# Reading a minibinder interface on a MarR family regulator

The starting design is an 82-residue minibinder that lies against its target, a DNA-binding MarR family transcriptional regulator, mainly through binder helices 1 and 4. All structures here are modelled, so every effect on binding is a prediction rather than a measurement.

Target: MAHADYKYHEDMDKVLHKHGVSKPIYRIMTVLREHQPASIGALAEVALTKRSTVSRIIDRMLEQGLVTTEANPEDNRITEVTLTPAGQQTLRKLTPIVGRQFVRATEGISERDIANLLKTLQKISQNLSKLPIE

Starting design: SKEMKDFFKSTFPFLLPFLYDHFRSGGGLTPDEFKLFEKFVAAVNRGDKKRASELAKEMMKTKSLYLQILATLYDIVMKLEQ

The two are predicted to dock like this:
Amino acid sequence: MAHADYKYHEDMDKVLHKHGVSKPIYRIMTVLREHQPASIGALAEVALTKRSTVSRIIDRMLEQGLVTTEANPEDNRITEVTLTPAGQQTLRKLTPIVGRQFVRATEGISERDIANLLKTLQKISQNLSKLPIE
Amino acid sequence: SKEMKDFFKSTFPFLLPFLYDHFRSGGGLTPDEFKLFEKFVAAVNRGDKKRASELAKEMMKTKSLYLQILATLYDIVMKLEQ
Repeated sequence: MAHADYKYHEDMDKVLHKHGVSKPIYRIMTVLREHQPASIGALAEVALTKRSTVSRIIDRMLEQGLVTTEANPEDNRITEVTLTPAGQQTLRKLTPIVGRQFVRATEGISERDIANLLKTLQKISQNLSKLPIE
Repeated sequence: SKEMKDFFKSTFPFLLPFLYDHFRSGGGLTPDEFKLFEKFVAAVNRGDKKRASELAKEMMKTKSLYLQILATLYDIVMKLEQ
């Protein structure tokens, strides 16, 4: 499980880089597609990373023309981020490519394999519930 | 372990947009299952943890092994955050 996830994760990074984006940039683009405009704080929370890291990613996306930023009209300390038309077009081009990578990554994995994966994950979740956290 | 925690935290947020695009292109969910999945993705993307947890519980009740795996992964990530 862990090894297969690492390989899938690295292969996807290579595909995305061929199209000029990193995994963190792609992740932020998909959040923006659904919920733009979004603050840097909101993006950091969803991406499970630091605000400073998101800010650097946004700066890079600005340089690439993928997003614009505006101060929130009700609180000018909050920066809101929106995809540009070029950013939307880039994401639209990546969507089918990413979809094909998922099919490729799951080739040869049976329903029995998937069911066993679920059982393993459920056991991990159960064990985490039993941990004494003081 | 730290390695297990890092693995789950890095994998789950990266996996959602790929699954969304796969299922949107006809990846074997019923219309009701896809609507449920779509609501879950939206709740996660806006950071609504309470709603995402409620929707994950509903995803566990579906016949879709993929939705059940996704819900279980979300539960693991949330427990590791605590």

Helix 1 touches target residues including Tyr26, Thr30, Arg33 and Phe102. Helix 4 follows a largely hydrophobic stretch of the target from Ile114 to Ser129. Each variant edits the incumbent, the best design so far, and is compared with it.

## 1. D21K

Q: What happens when binder Asp21 becomes lysine?

A: With D21K the modelled interface deteriorates. Aspartate forms a salt bridge with target Arg33 and a hydrogen bond to Tyr26, whereas the variant cannot be placed reliably. Reversing the charge near arginine is a likely cause.

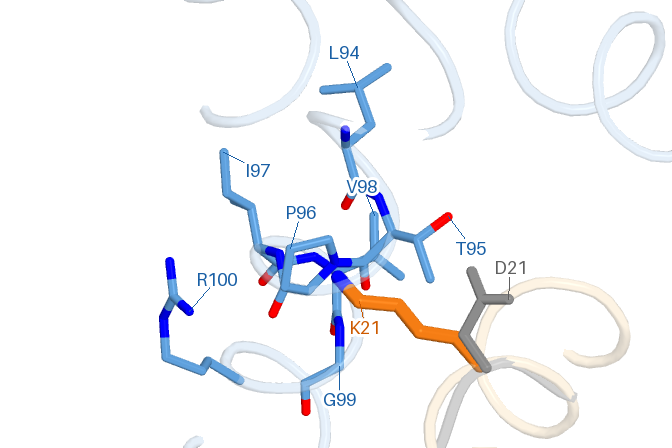
D21K laid onto the earlier pose near target Thr95 and Val98, with the old side chain gray, the new one orange and target residues blue. Throughout, dashed lines are the polar contacts of just the one model drawn; some don't hold up in repeat predictions, and the text doesn't count them.

## 2. D21H

Q: How does histidine fare at the same position?

A: D21H also makes the modelled interface deteriorate, leaving the pose uncertain. Histidine can hydrogen-bond but lacks the negative charge that pairs with target Arg33, which suggests the charge matters.

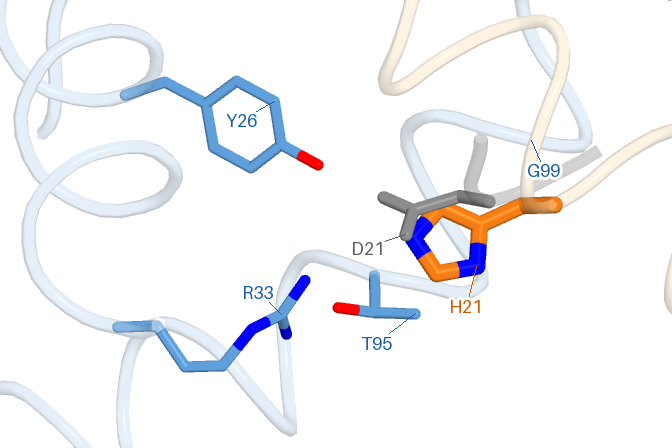
D21H with target Tyr26, Arg33 and Thr95.

## 3. I69R

Q: What does arginine do in place of binder Ile69?

A: The modelled interface deteriorates with I69R. Isoleucine rests against target Leu117, Leu118 and Leu121; with arginine, no dependable pose emerges. Burying a charge among leucines is probably costly.

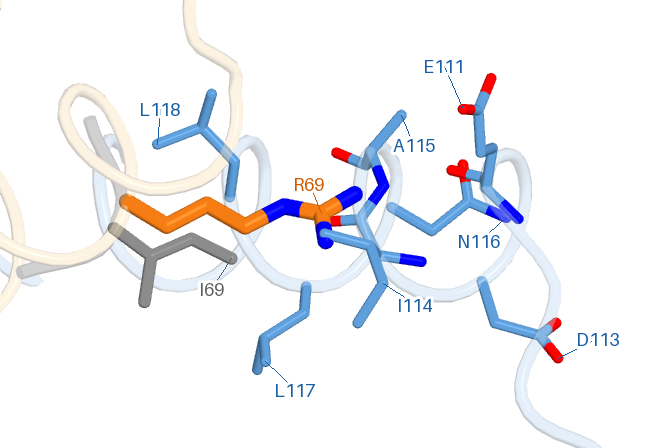
I69R laid onto the earlier pose near target Ile114, Leu117 and Leu118.

## 4. I69V

Q: And if Ile69 becomes valine?

A: I69V leaves the modelled interface about the same. Valine keeps target Leu118 but no longer reaches Leu117 or Leu121. Hydrophobic character seems to matter more here than exact length.

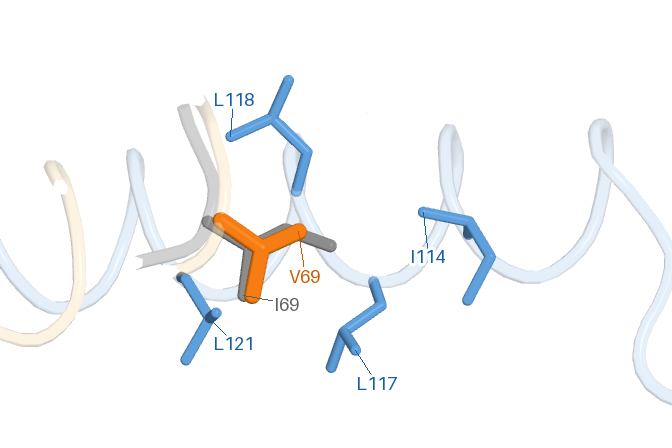
I69V with target Leu117, Leu118 and Leu121.

## 5. L80I

Q: What follows from exchanging binder Leu80 for isoleucine?

A: With L80I the modelled interface holds level. Packing against target Leu128 lapses, while binder Arg46 meets target His35 and binder Lys49 pairs with target Glu45, possibly offsetting the loss.

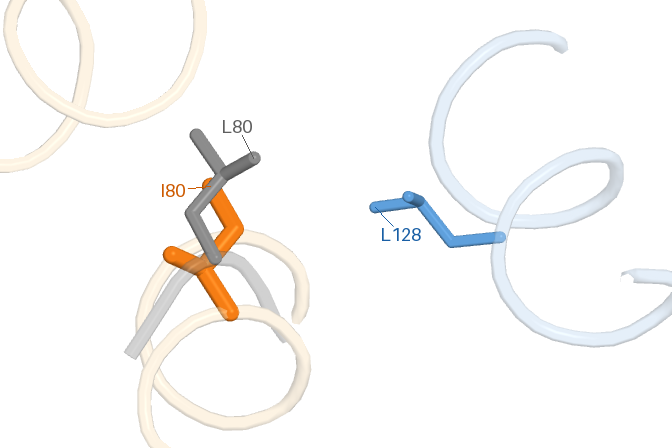
L80I with target Leu128.

## 6. F18K

Q: What is the effect of lysine at binder Phe18?

A: F18K causes the modelled interface to deteriorate. The ring nestles against target Met12, Tyr26 and Val98, but the variant has no trustworthy placement. A charged tip likely suits this nonpolar patch poorly.

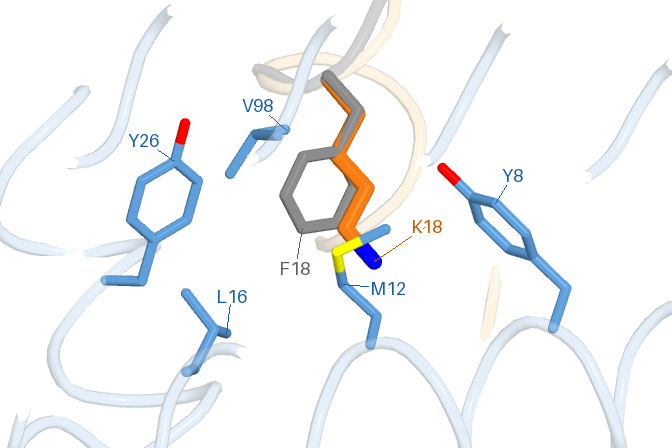
F18K laid onto the earlier pose near target Met12, Tyr26 and Val98.

## 7. V44L

Q: What happens when Val44, in binder helix 2, grows to leucine?

A: The modelled interface deteriorates with V44L, and the pose becomes doubtful. Valine only grazes target Val46, so the contacts do not explain this.

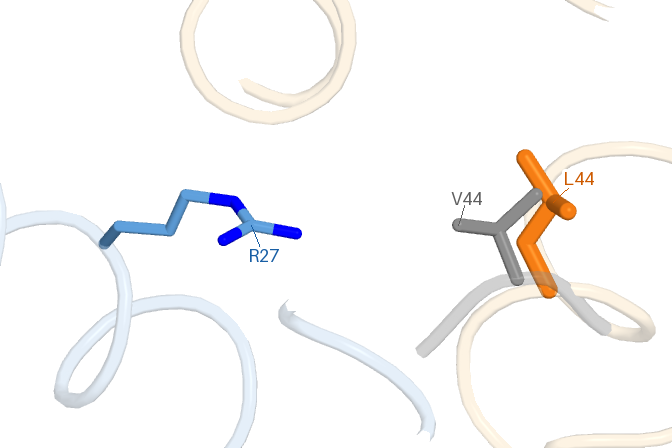
V44L with target Arg27.

## 8. E81D

Q: How does shortening binder Glu81 to aspartate play out?

A: E81D leaves the modelled interface essentially unchanged. A faint touch on target Leu48 disappears, and binder Pro13 meets target Arg27. Position 81 appears peripheral.

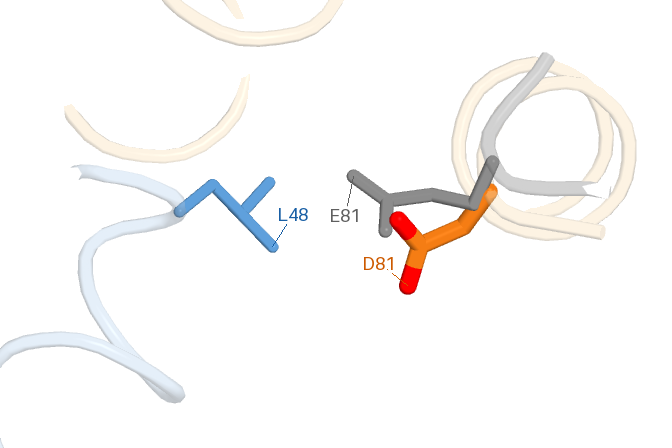
E81D with target Leu48.

## 9. P17D

Q: What does aspartate do in place of binder Pro17?

A: With P17D the modelled interface improves, and this variant becomes the incumbent. Proline simply leans on target Thr30. Aspartate keeps that contact, hydrogen-bonds to the threonine and forms a salt bridge with target Arg27. Matching these polar partners plausibly accounts for the gain.

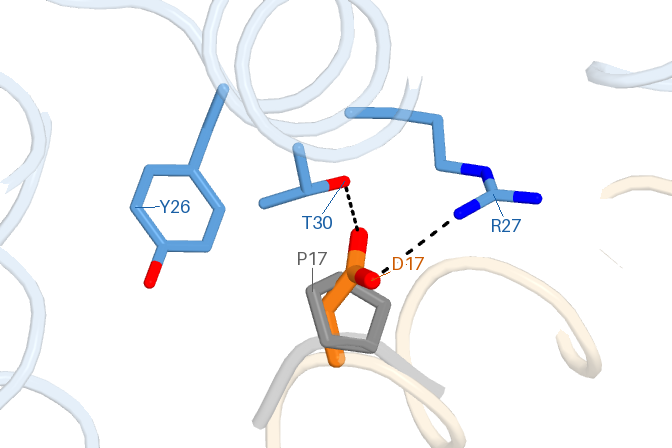
P17D with target Tyr26, Arg27 and Thr30.

## 10. K5Y

Q: What happens when binder Lys5 becomes tyrosine?

A: K5Y improves the modelled interface greatly and joins P17D in the incumbent. Neither side chain makes lasting contact with the target, but the pose shifts. Binder Asp17 gains a backbone hydrogen bond with target Arg27, while binder Tyr20 packs against Arg27 and hydrogen-bonds to the backbone of target Val46. The benefit seems indirect, and the contacts do not show why the binder moves.

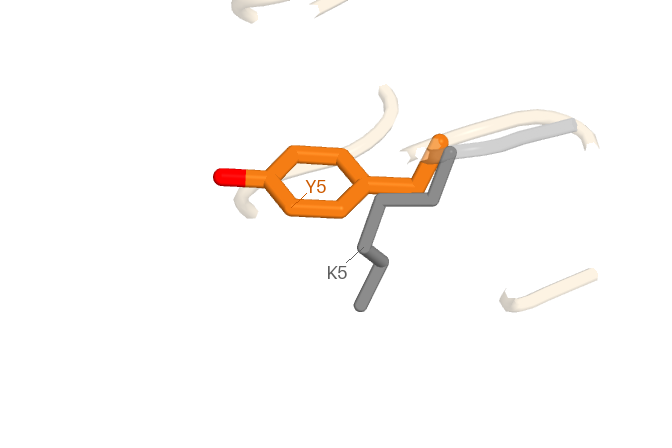
K5Y, with the old binder laid onto the new pose and no target residue close enough to draw.

## 11. E38K

Q: What comes of reversing the charge at binder Glu38?

A: The modelled interface deteriorates with E38K. Lysine keeps a hydrogen bond to target His35 but loses the packing against it. Both Lys38 and binder Arg24 gain salt bridges to target Glu34, so the contacts offer no clear explanation.

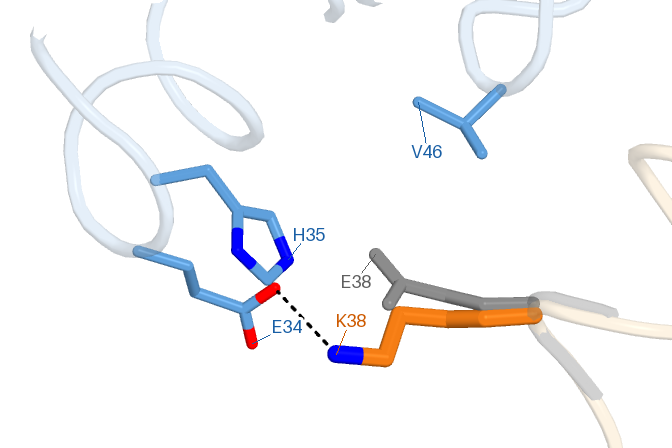
E38K with target Glu34, His35 and Val46.

## 12. L65F

Q: How does phenylalanine fare at binder Leu65?

A: L65F makes the modelled interface deteriorate. The ring retains target Ile114 and Ala115 and adds Leu118, while binder helix 1 picks up contacts at the target's N-terminus. Extra bulk may disturb the fit, though the contacts do not establish that.

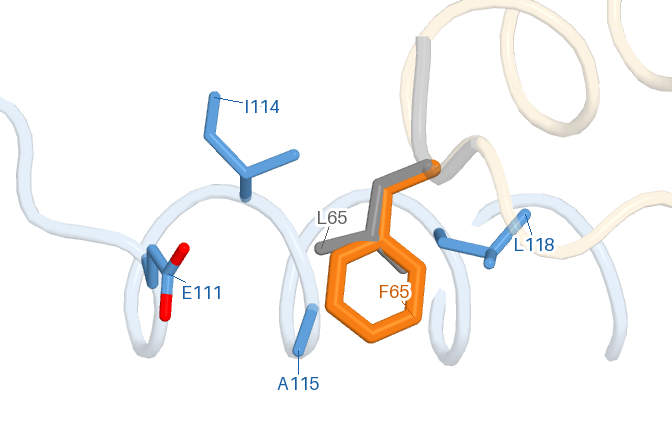
L65F with target Ile114, Ala115 and Leu118.

## 13. A42D

Q: What does aspartate do at binder Ala42?

A: With A42D the modelled interface deteriorates. Alanine just brushes target Glu45 and Val46, whereas aspartate presses its negative charge close to Glu45. Repulsion probably outweighs new contacts from binder Glu38 and Asn45.

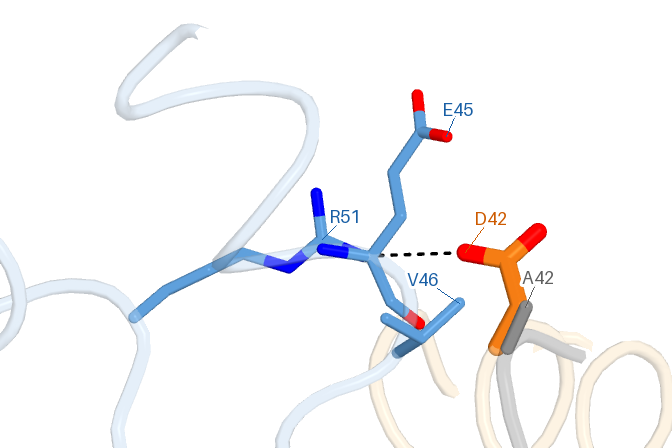
A42D with target Glu45, Val46 and Arg51.

## 14. L80Q

Q: What if binder Leu80 becomes glutamine?

A: The modelled interface deteriorates with L80Q. Glutamine scarcely reaches target Leu128. Binder Ile76 also loses target Leu121 and Ile124, and binder Lys79 loses its hydrogen bond to the backbone of target Ser125. Since isoleucine was tolerated earlier without steady contact, a hydrophobic residue here may help seat its neighbours.

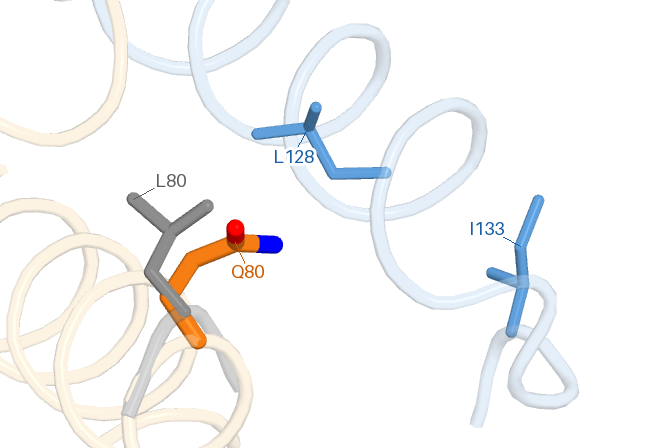
L80Q with target Leu128 and Ile133.

## 15. D21V

Q: What is the effect of valine at binder Asp21?

A: With D21V the modelled interface deteriorates sharply. In the incumbent's pose, aspartate forms salt bridges with target Lys23 and Arg27; valine only skims Tyr26, Arg27 and Val98. Binder Asp17 and Tyr20 lose backbone hydrogen bonds too. Every replacement tried removes the negative charge, the likely common cause.

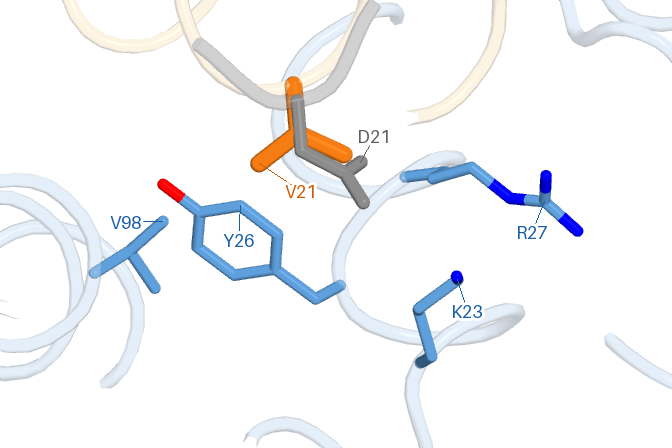
D21V with target Lys23, Tyr26, Arg27 and Val98.

## 16. I76V

Q: What follows from trimming binder Ile76 to valine?

A: I76V causes the modelled interface to deteriorate. Valine keeps target Ile124, Ser125 and Leu128 but loses Leu121. Unlike position 69, this site seems to need the longer reach.

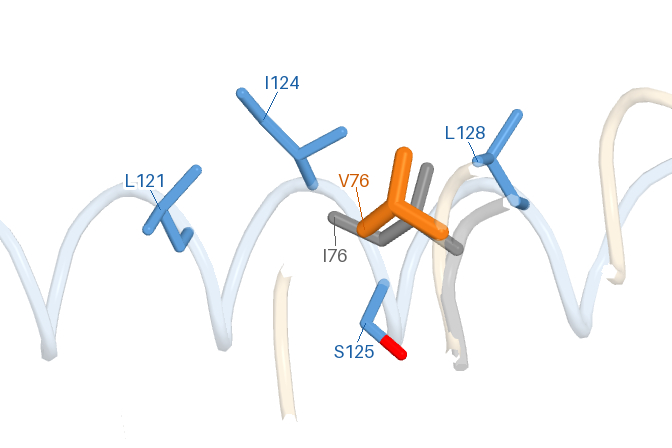
I76V with target Leu121, Ile124, Ser125 and Leu128.

## 17. S25L

Q: How does leucine fare at binder Ser25?

A: The modelled interface stays much the same with S25L, and the incumbent stands. Leucine keeps target Val98 and trades a hydrogen bond to Tyr26 for packing against Thr95, while binder Asp21 loses its bridge to target Lys23. Gains and losses apparently balance.

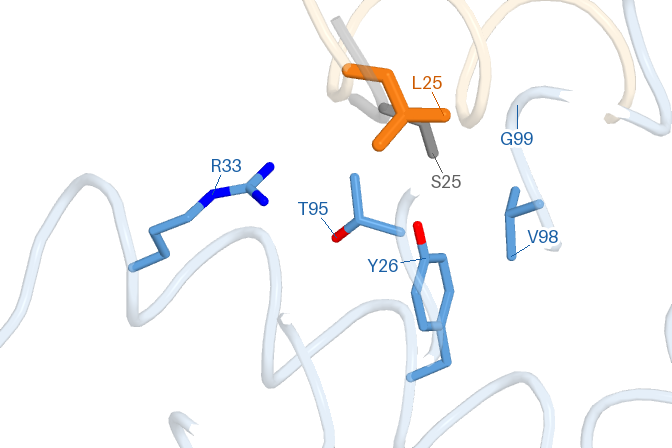
S25L with target Tyr26, Thr95 and Val98.

## 18. R24D

Q: What happens when binder Arg24 becomes aspartate?

A: R24D makes the modelled interface deteriorate severely. Arginine lies against target Thr30 and Val31, with a backbone hydrogen bond to Arg33. Aspartate instead forms a salt bridge with Arg33, but binder Tyr20 loses target Ala47 and its hydrogen bonds to the backbone of Val46 and Leu48. The new pairing apparently cannot repay that disruption.

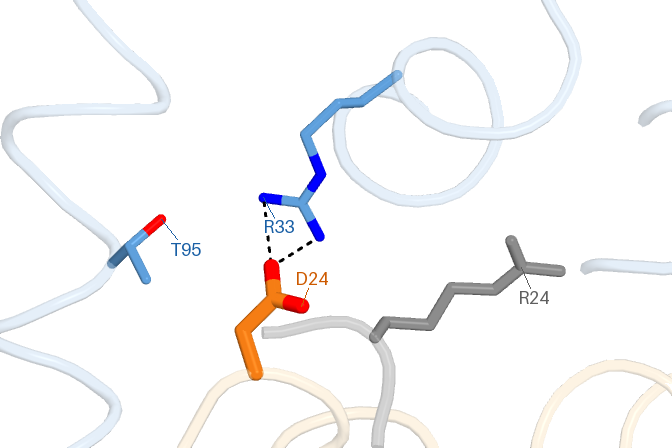
R24D, with the old binder laid onto the new pose, near target Arg33 and Thr95.

## What this target wants

The best design carries K5Y/P17D, and its confidently modelled interface improves greatly on the start.

Final design: SKEMYDFFKSTFPFLLDFLYDHFRSGGGLTPDEFKLFEKFVAAVNRGDKKRASELAKEMMKTKSLYLQILATLYDIVMKLEQ

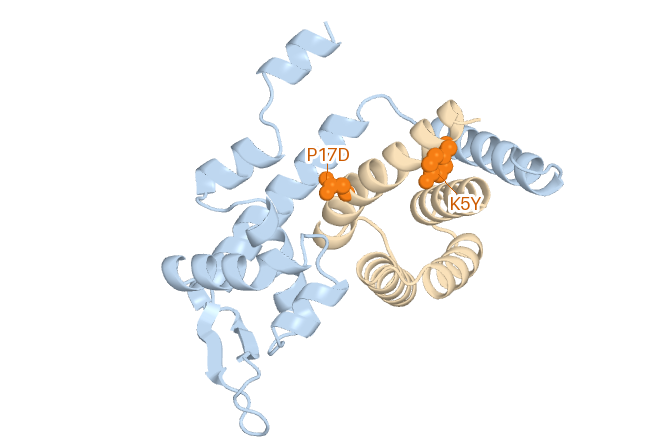
The final complex, with the target pale blue, the binder pale orange and the K5Y/P17D side chains as orange spheres.

On binder helix 1, the predictions favor aspartates at 17 and 21, facing target Lys23 and Arg27, and the long arginine at 24 against target Thr30 and Val31. Binder Tyr20 holds the target's Val46 to Leu48 segment, and binder Phe18 now rests on target Phe102, Ala105 and Thr106. Tyrosine at binder position 5 is favored, apparently through its effect on the pose.

On helix 4, they favor aliphatic side chains along the target's hydrophobic stretch: leucine at 65, isoleucine or valine at 69, isoleucine at 76 and a hydrophobic residue at 80. Binder positions 25 and 81 tolerate the changes tried.

The predictions disfavor positive charge at binder positions 18, 38 and 69, loss of the acid at 21, an acid at 24 or 42, and extra bulk at 44 or 65. An added salt bridge or contact does not by itself mean better predicted binding.